# Shaping a minibinder against a DUF5590 domain

The starting design is a 63-residue minibinder that lays a strand and a helix against a DUF5590 domain-containing protein from Ligilactobacillus. The structures and binding effects described here may be plausible, but all are predictions rather than measurements.

Target sequence: MYNRGKVFYGVEGLDAKNKEVYAIISENGKKISIYSKNKVIDQLKARQLVQQERNPKKITKLALGMYHNKPVWEVTYYNQNNKLCYDLLSLKDGHVMQSIQNI

Starting design: QDEERRFEAYLELYPADRRPWARVTGRFTRREAPRAKRAIRRALAQLFGADPDDLAVYLRERR

Modelled complex:
């Protein structure tokens, strides 16, 4: 199993000005990072990018997280050889920051 | 099977302003939901400058 060493909890909601945000919360709850949805890619776009780039057999999870203090979509999928893979896409623009194969 | 499930959190801040900050949802497995709830409460209480014991967070499983 892939292990990044840290667990994050992703939530989405509305801020005090009624604007849509993502919040990424550390496992112990001591850190929170908040991103306006209109300035980042959403889950649908992250799914589309991995579908286009990888042609996976099945995407099983899309989760918000942090990688080297930068926000990411962690996209978990099985490739066409039934191998479990992870792509970490920048939350801000969707470029691949890390790809993990052959677990 | 520990599929990731959608949860909705309702936030109530308990000093004088009883309006919740926002409706908040997240996607968690059933196994991780209690830990996620505690982390969410702590982080939002810190963000609001409130005691975590004054902030109620409810997670409801969605289908």
């Amino acid at each position: 199993m892939y292990n990044r060493g840290k667990v994050f909890y992703g939530v989405e909601g509305l801020d005090a000005k009624n604007k849509e945000v993502y919040a990424i919360i550390s496992e112990n709850g001591k850190k929170i990072s908040i991103y306006s949805k209109n300035k980042v890619i959403d889950q649908l776009k992250a799914r589309q990018l991995v579908q286009q780039e990888r042609n996976p057999k099945k995407i099983t999870k899309l989760a918000l997280g942090m990688y080297h203090n930068k926000p990411v979509w962690e996209v978990t999928y099985y490739n066409q050889n039934n191998k479990l893979c992870y792509d970490l896409l920048s939350l801000k623009d969707g470029h691949v920051m890390q790809s993990i194969q052959n677990i | 099977q520990d599929e990731e499930r959608r949860f909705e959190a309702y936030l109530e801040l308990y000093p004088a302003d009883r309006r919740p900050w926002a409706r908040v949802t997240g996607r968690f497995t059933r196994r991780e939901a209690p830990r996620a709830k505690r982390a969410i409460r702590r982080a939002l209480a810190q963000l609001f400058g409130a005691d975590p014991d004054d902030l109620a967070v409810y997670l409801r499983e969605r289908r």

Residues belong to the binder unless marked as the target's. The second strand meets target V11, L14, D15 and V21, and just beyond it T25 makes a backbone hydrogen bond with target E12. The helix covers target Y9, I25, I32, I34 and the loop from E27 to K30. Each variant is made from, and compared with, the current lead, initially this design.

## Around target Y9

The first variant, G26→L with F28→P, is predicted to be very harmful. G26 only grazes target G10 and V11, while F28 rests against target Y9. The variant has no reliable pose. Proline removes an aromatic ring and both mutations restrict the backbone, so either could unsettle the loop.

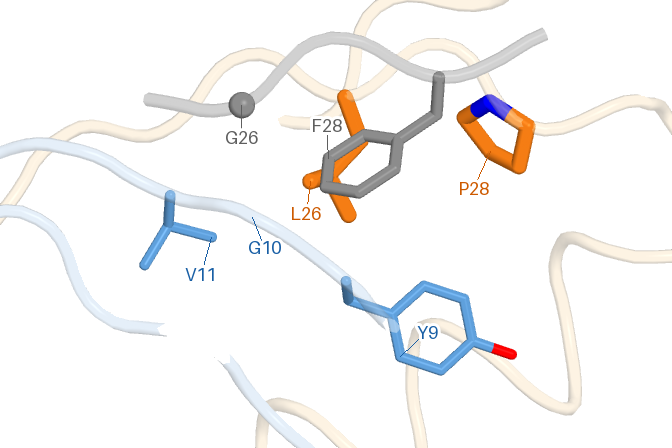
G26→L and F28→P near target Y9, G10 and V11, with old side chains gray, new ones orange and target residues blue. These views use one predicted model apiece and draw its polar contacts as dashes; the text counts only contacts that most of the models share.

R35→E with I40→V is also predicted to do great harm. In the helix, R35 touches target Y9 and forms a salt bridge with target E27, and I40 sits against target V11 and I25. No convincing complex emerges, perhaps because glutamate faces a like charge or valine offers less hydrophobic surface.

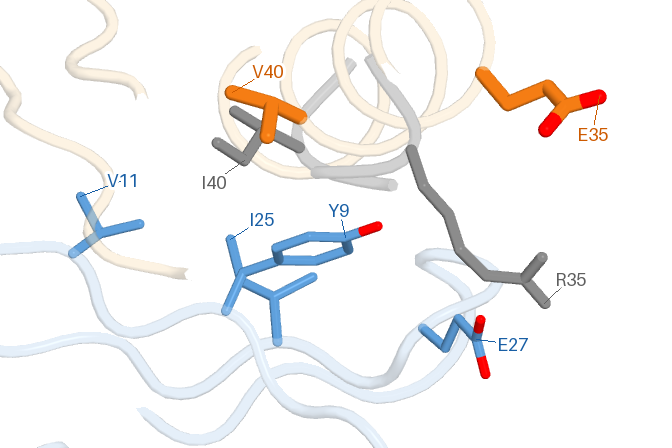
I40→V and R35→E with target Y9, V11, I25 and E27.

Pairing A36→K with Q46→L is predicted to be highly harmful. A36 lies against target Y9, and Q46 brushes target G29 and K30. The placement becomes uncertain; a long, charged lysine may not fit where a methyl group meets the ring.

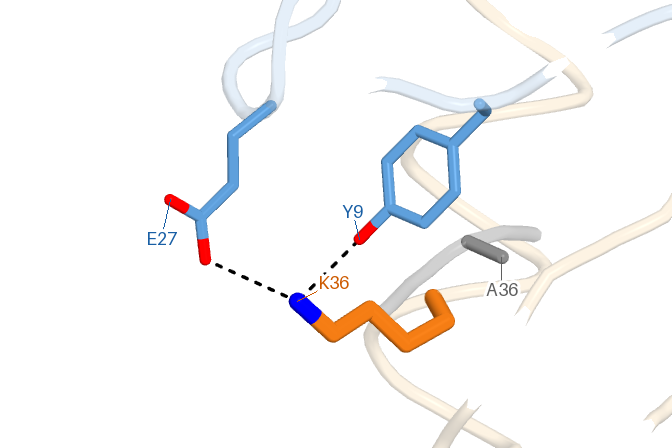
A36→K beside target Y9 and E27.

## The outer strands and the helix

E8→D with V57→L is predicted to be harmless, with no real gain. These positions, in the first and third strands, make no lasting target contact before or after. W21 loses touch with target L14 and R35 stops packing against target E27, at no apparent cost. The starting design remains the lead.

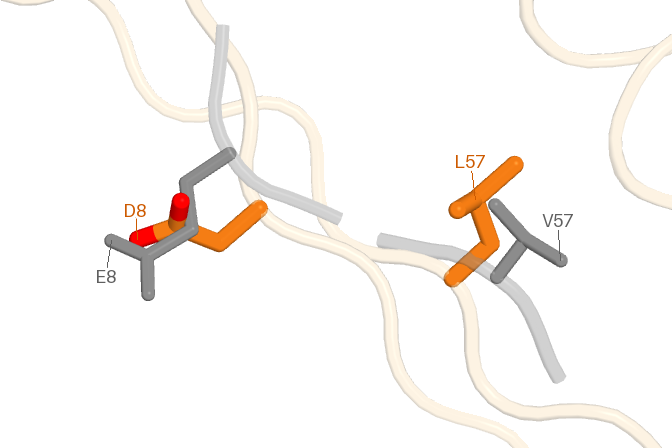
E8→D and V57→L, with no target residue near enough to draw.

The combination of A9→V, R35→A and F48→W is predicted to be helpful and becomes the current lead. Neither position 9, in the first strand, nor 48, in the helix, steadily touches the target in either form. A35 gives up the salt bridge to target E27 and only skims target Y9, while R23 gains a backbone hydrogen bond with target L14. The salt bridge thus appears dispensable, though no single mutation can take the credit.

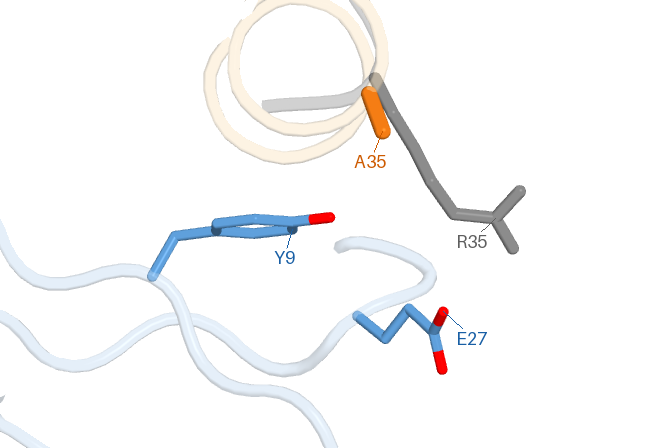
R35→A with target Y9 and E27.

## The helix face over target Y9 and I25

Together, R23→L, A39→T and I40→F are predicted to be severely harmful. In the lead, R23 bonds to the backbone of target L14, A39 meets target Y9, and I40 meets target V11 and I25. The model cannot place this variant with confidence. Leucine could still make the backbone bond, so crowding at 39 or 40 is a plausible cause.

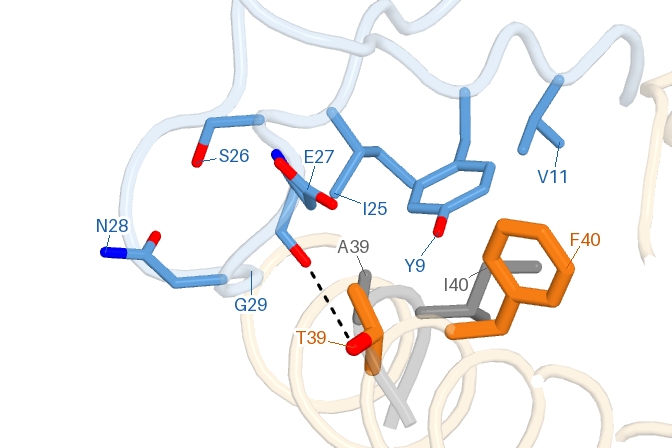
A39→T and I40→F with target Y9, V11, I25 and the S26–G29 loop.

A large harmful effect is predicted for A36→M, A39→E and A43→E. A36 and A39 lie on target Y9. A43 nestles against target I25, G29 and I32, close enough for a backbone hydrogen bond with that glycine. No dependable pose remains, suggesting little room for longer side chains or buried charges.

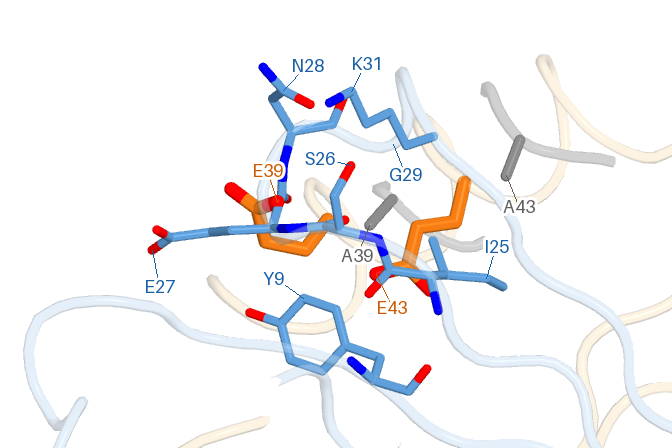
A43→E and A39→E laid onto the earlier pose, near target Y9, I25 and G29.

A35→Y with A43→Y is predicted to be very harmful too. A35 hardly reaches target Y9, whereas A43 is tucked against target I25, G29 and I32. The binding arrangement is left unresolved, and a ring at the tighter position, 43, is the likelier obstacle.

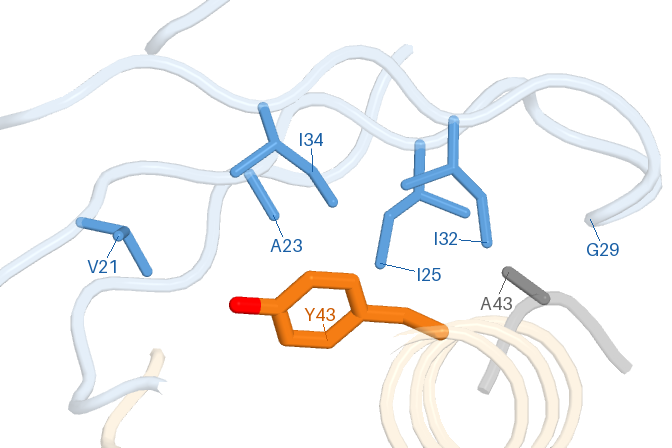
A43→Y among target V21, A23, I25, G29, I32 and I34.

For A39→D with A43→M, the prediction is again strongly harmful. The alanines' contacts with target Y9 and the patch around target I25 give way to an uncertain pose. Aspartate is a poor helix former and awkward to bury, and methionine may be too long.

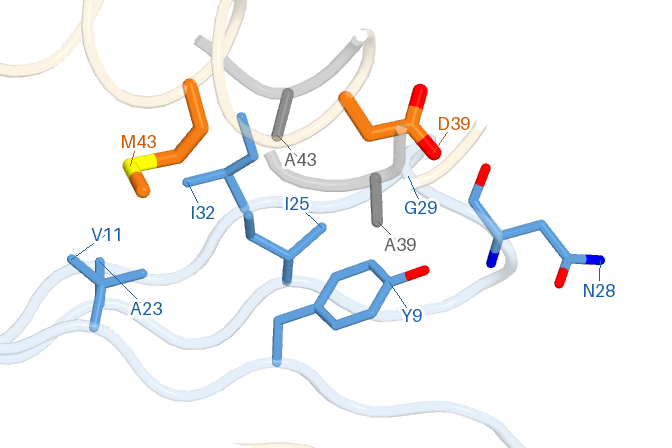
A43→M and A39→D with target Y9, I25, G29 and I32.

A36→L with L44→I is predicted to be markedly harmful. A36 contacts target Y9, and its fellow helix residue L44 just reaches target I32. Both replacements are hydrophobic, yet no trustworthy pose results. Shape may be the problem, since leucine adds bulk and isoleucine branches close to the backbone.

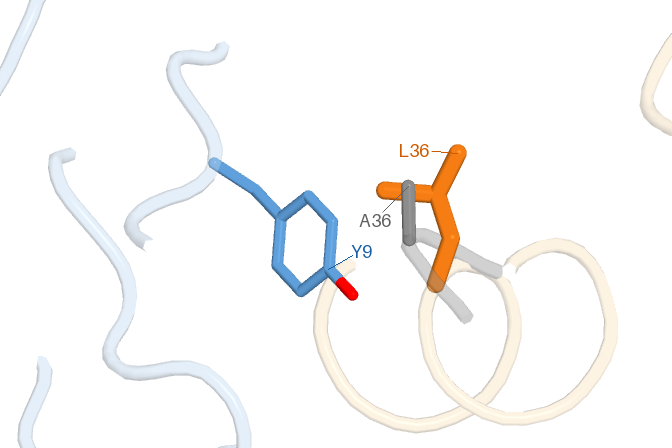
A36→L against target Y9.

Combining E4→L with A43→M is predicted to do serious harm. E4, in an N-terminal loop, touches target K61, and A43 fits against target I25, G29 and I32. The complex is again poorly defined. Both variants containing M43 fare badly, which casts suspicion on it without isolating it.

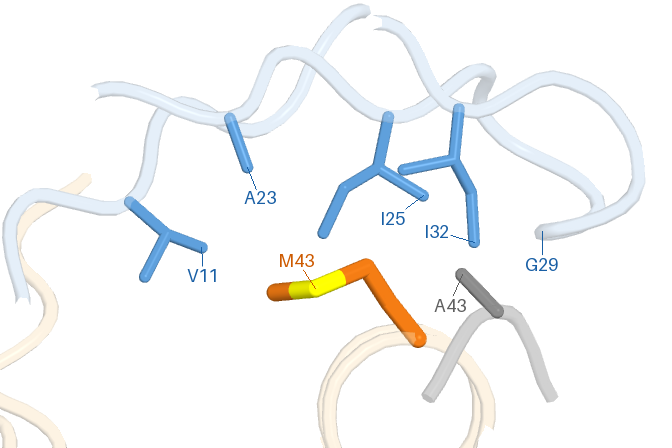
A43→M with target V11, A23, I25, G29 and I32.

Even the modest pair A35→V and A39→V is predicted to be very harmful. Both alanines face target Y9, A39 more closely, and the variant finds no secure placement. Valine's branching could crowd the target or weaken the helix.

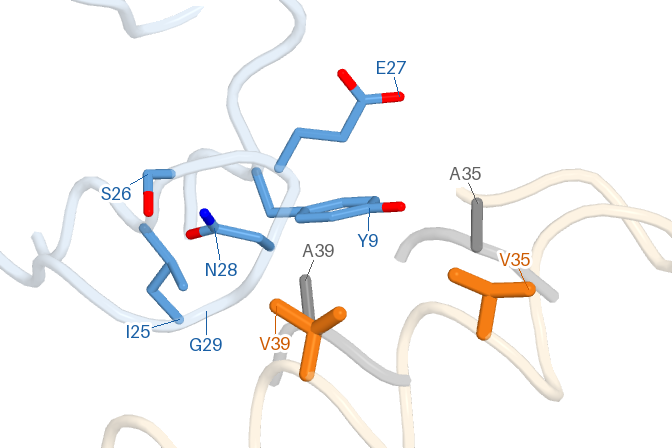
A39→V and A35→V with target Y9, I25 and the S26–G29 loop.

## Around target I32 and the paired strands

R27→V with L47→I is predicted to be harmful, though less drastically. Loop position 27 grazes target G10 either way. In the helix, L47 contacts target I34, whereas I47 contacts target I32, and R6 gains a salt bridge with target E12. Losing the contact with target I34 may outweigh these gains.

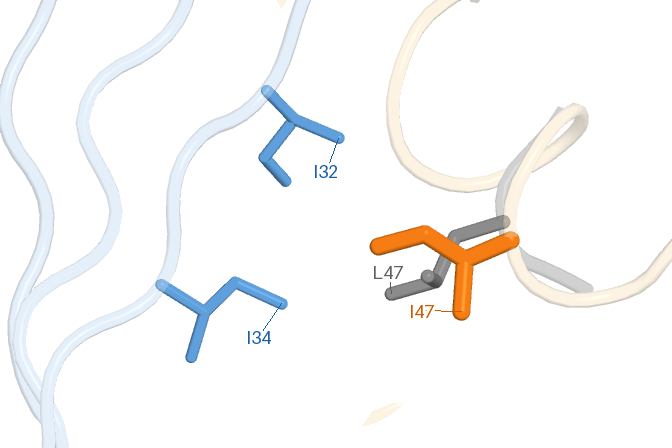
L47→I with target I32 and I34.

L11→I with A43→G is predicted to be very helpful, and this variant takes over as the current lead. Position 11, in the first strand, stays clear of the target. G43 only lightly touches target I25, G29 and I32, and the binder shifts. W21 now makes the backbone hydrogen bond with target L14, while R23 switches to target E12, forming both a backbone bond and a salt bridge. T25 loses its bond to target E12, and V24 leaves target V11. Removing a methyl group may let the helix settle and the strands pair in a new register, although I11 could contribute.

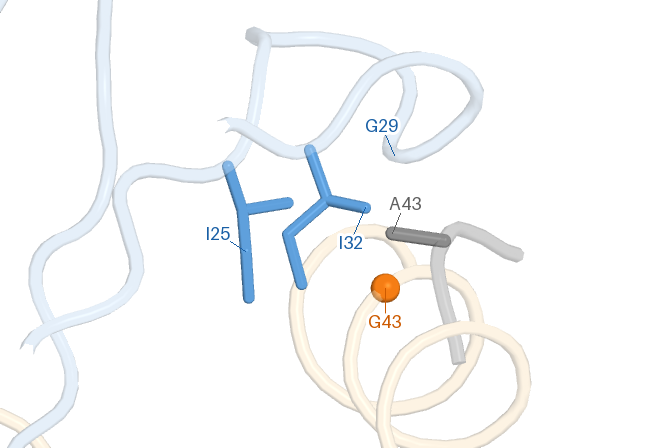
A43→G with target I25, G29 and I32.

## The loops and the helix near target K30

P20→L with Q46→R is predicted to be strongly harmful. Loop position 20 has no steady target contact in either form. In the current lead, Q46 hydrogen-bonds to the backbone of target G29 and K30 and lies against target I32; R46 engages only target K30. W21 also loses its bond and packing with target L14, and A39 leaves target N28. Glutamine seems to fit this spot better.

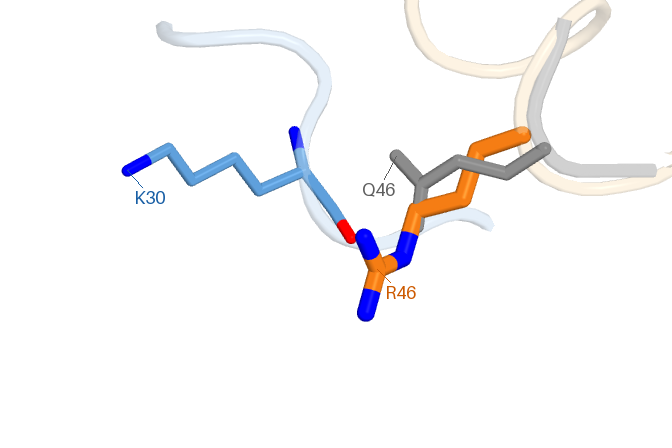
Q46→R beside target K30, with the old binder laid onto the new pose.

The triple mutation A39→Q, R42→S and L47→F is predicted to be very harmful. Q39 adds contacts with target E27 and G29, including a hydrogen bond to the latter's backbone. S42, however, loses arginine's bond to the backbone of target N28 and most of its packing along target G29 and K30. F47 keeps target I34 but trades target D15 for I32. The binder shifts, W21 lets go of target L14, and R23 returns there from target E12. The new contacts apparently cannot compensate for the lost anchor and strand register.

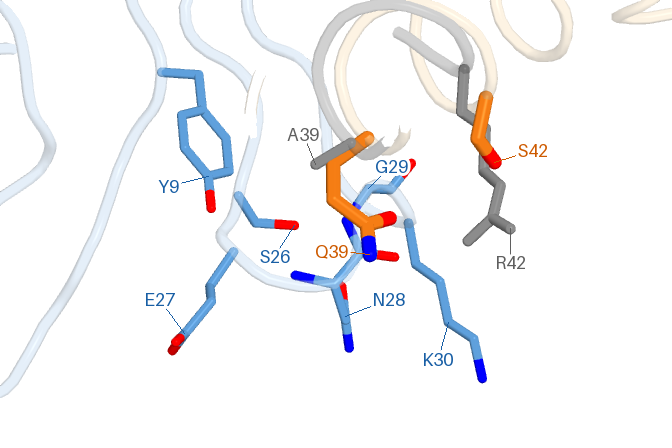
A39→Q and R42→S with target Y9 and the S26–K30 loop.

Much harm is predicted for E3→L with P20→L. Neither loop position steadily contacts the target, before or after. W48 gains target A16, while A39 loses target N28 and L44 loses target V11. These small changes do not explain so large an effect.

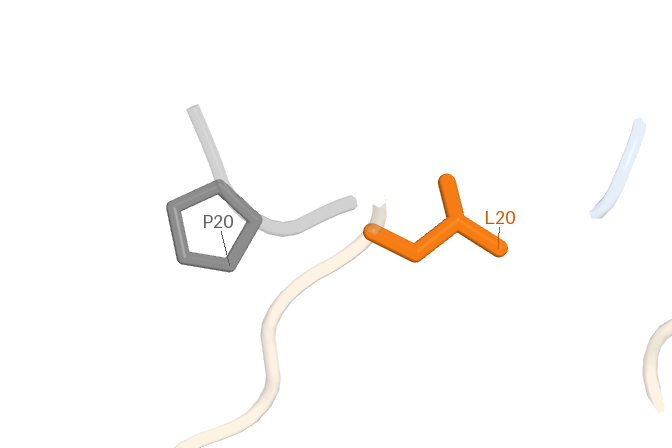
P20→L with the old binder laid onto the new pose and no target residue near enough to draw.

P20→L with G26→R is predicted to be helpful and gives a new lead. Two loop positions that lacked steady contacts now reach the target: L20 rests on target A16, and R26 lies along target K61 despite their like charges. T25 gains target V11, and A39 loses target N28. Added packing may explain the benefit, but L20 also appears in two harmful variants, so its value seems to depend on context.

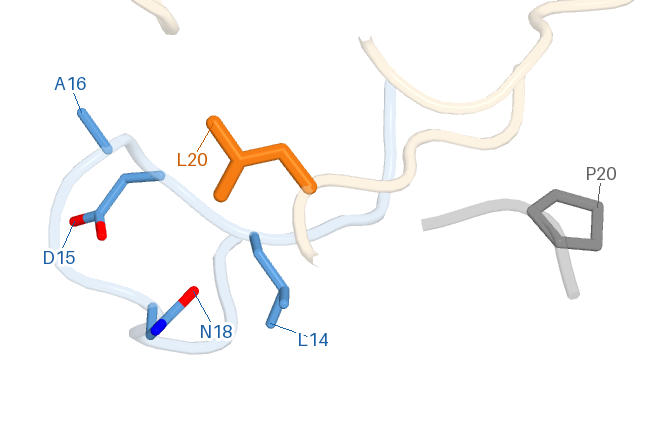
P20→L with target L14, D15, A16 and N18, with the old binder laid onto the new pose.

## What the target favors

This last lead is the best design overall, with predicted binding far better than the starting design's. It carries A9→V, L11→I, P20→L, G26→R, R35→A, A43→G and F48→W.

Final design: QDEERRFEVYIELYPADRRLWARVTRRFTRREAPAAKRAIRRGLAQLWGADPDDLAVYLRERR

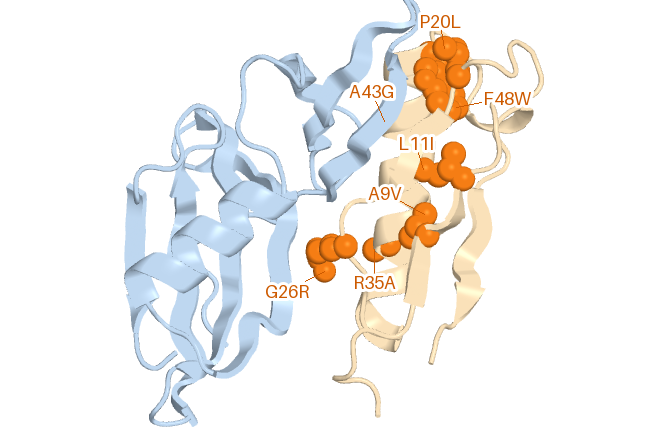
The final complex, with the target pale blue, the binder pale orange and side chains that differ from the start as orange spheres.

The predictions favor a binder whose backbone pairs with the target's strand, with W21, R23 and T25 bonding to target L14, E12 and G10, respectively. Target Y9 is best covered by aromatic F28, hydrophobic I40 and small alanines at 36 and 39. Further along the helix, the models favor glycine at 43, the hydrogen-bonding side chains of R42 and Q46 at the target's N28–K30 backbone, and L47 against target D15 and I34. W48, L20 and R26 add contacts at the margins.

The main thing to avoid is bulk or charge at 36, 39 and 43. Every variant that enlarges one of these is predicted to be very harmful, although each carries more than one mutation. A close-fitting helix and well-paired strands appear to matter more here than a salt bridge to target E27.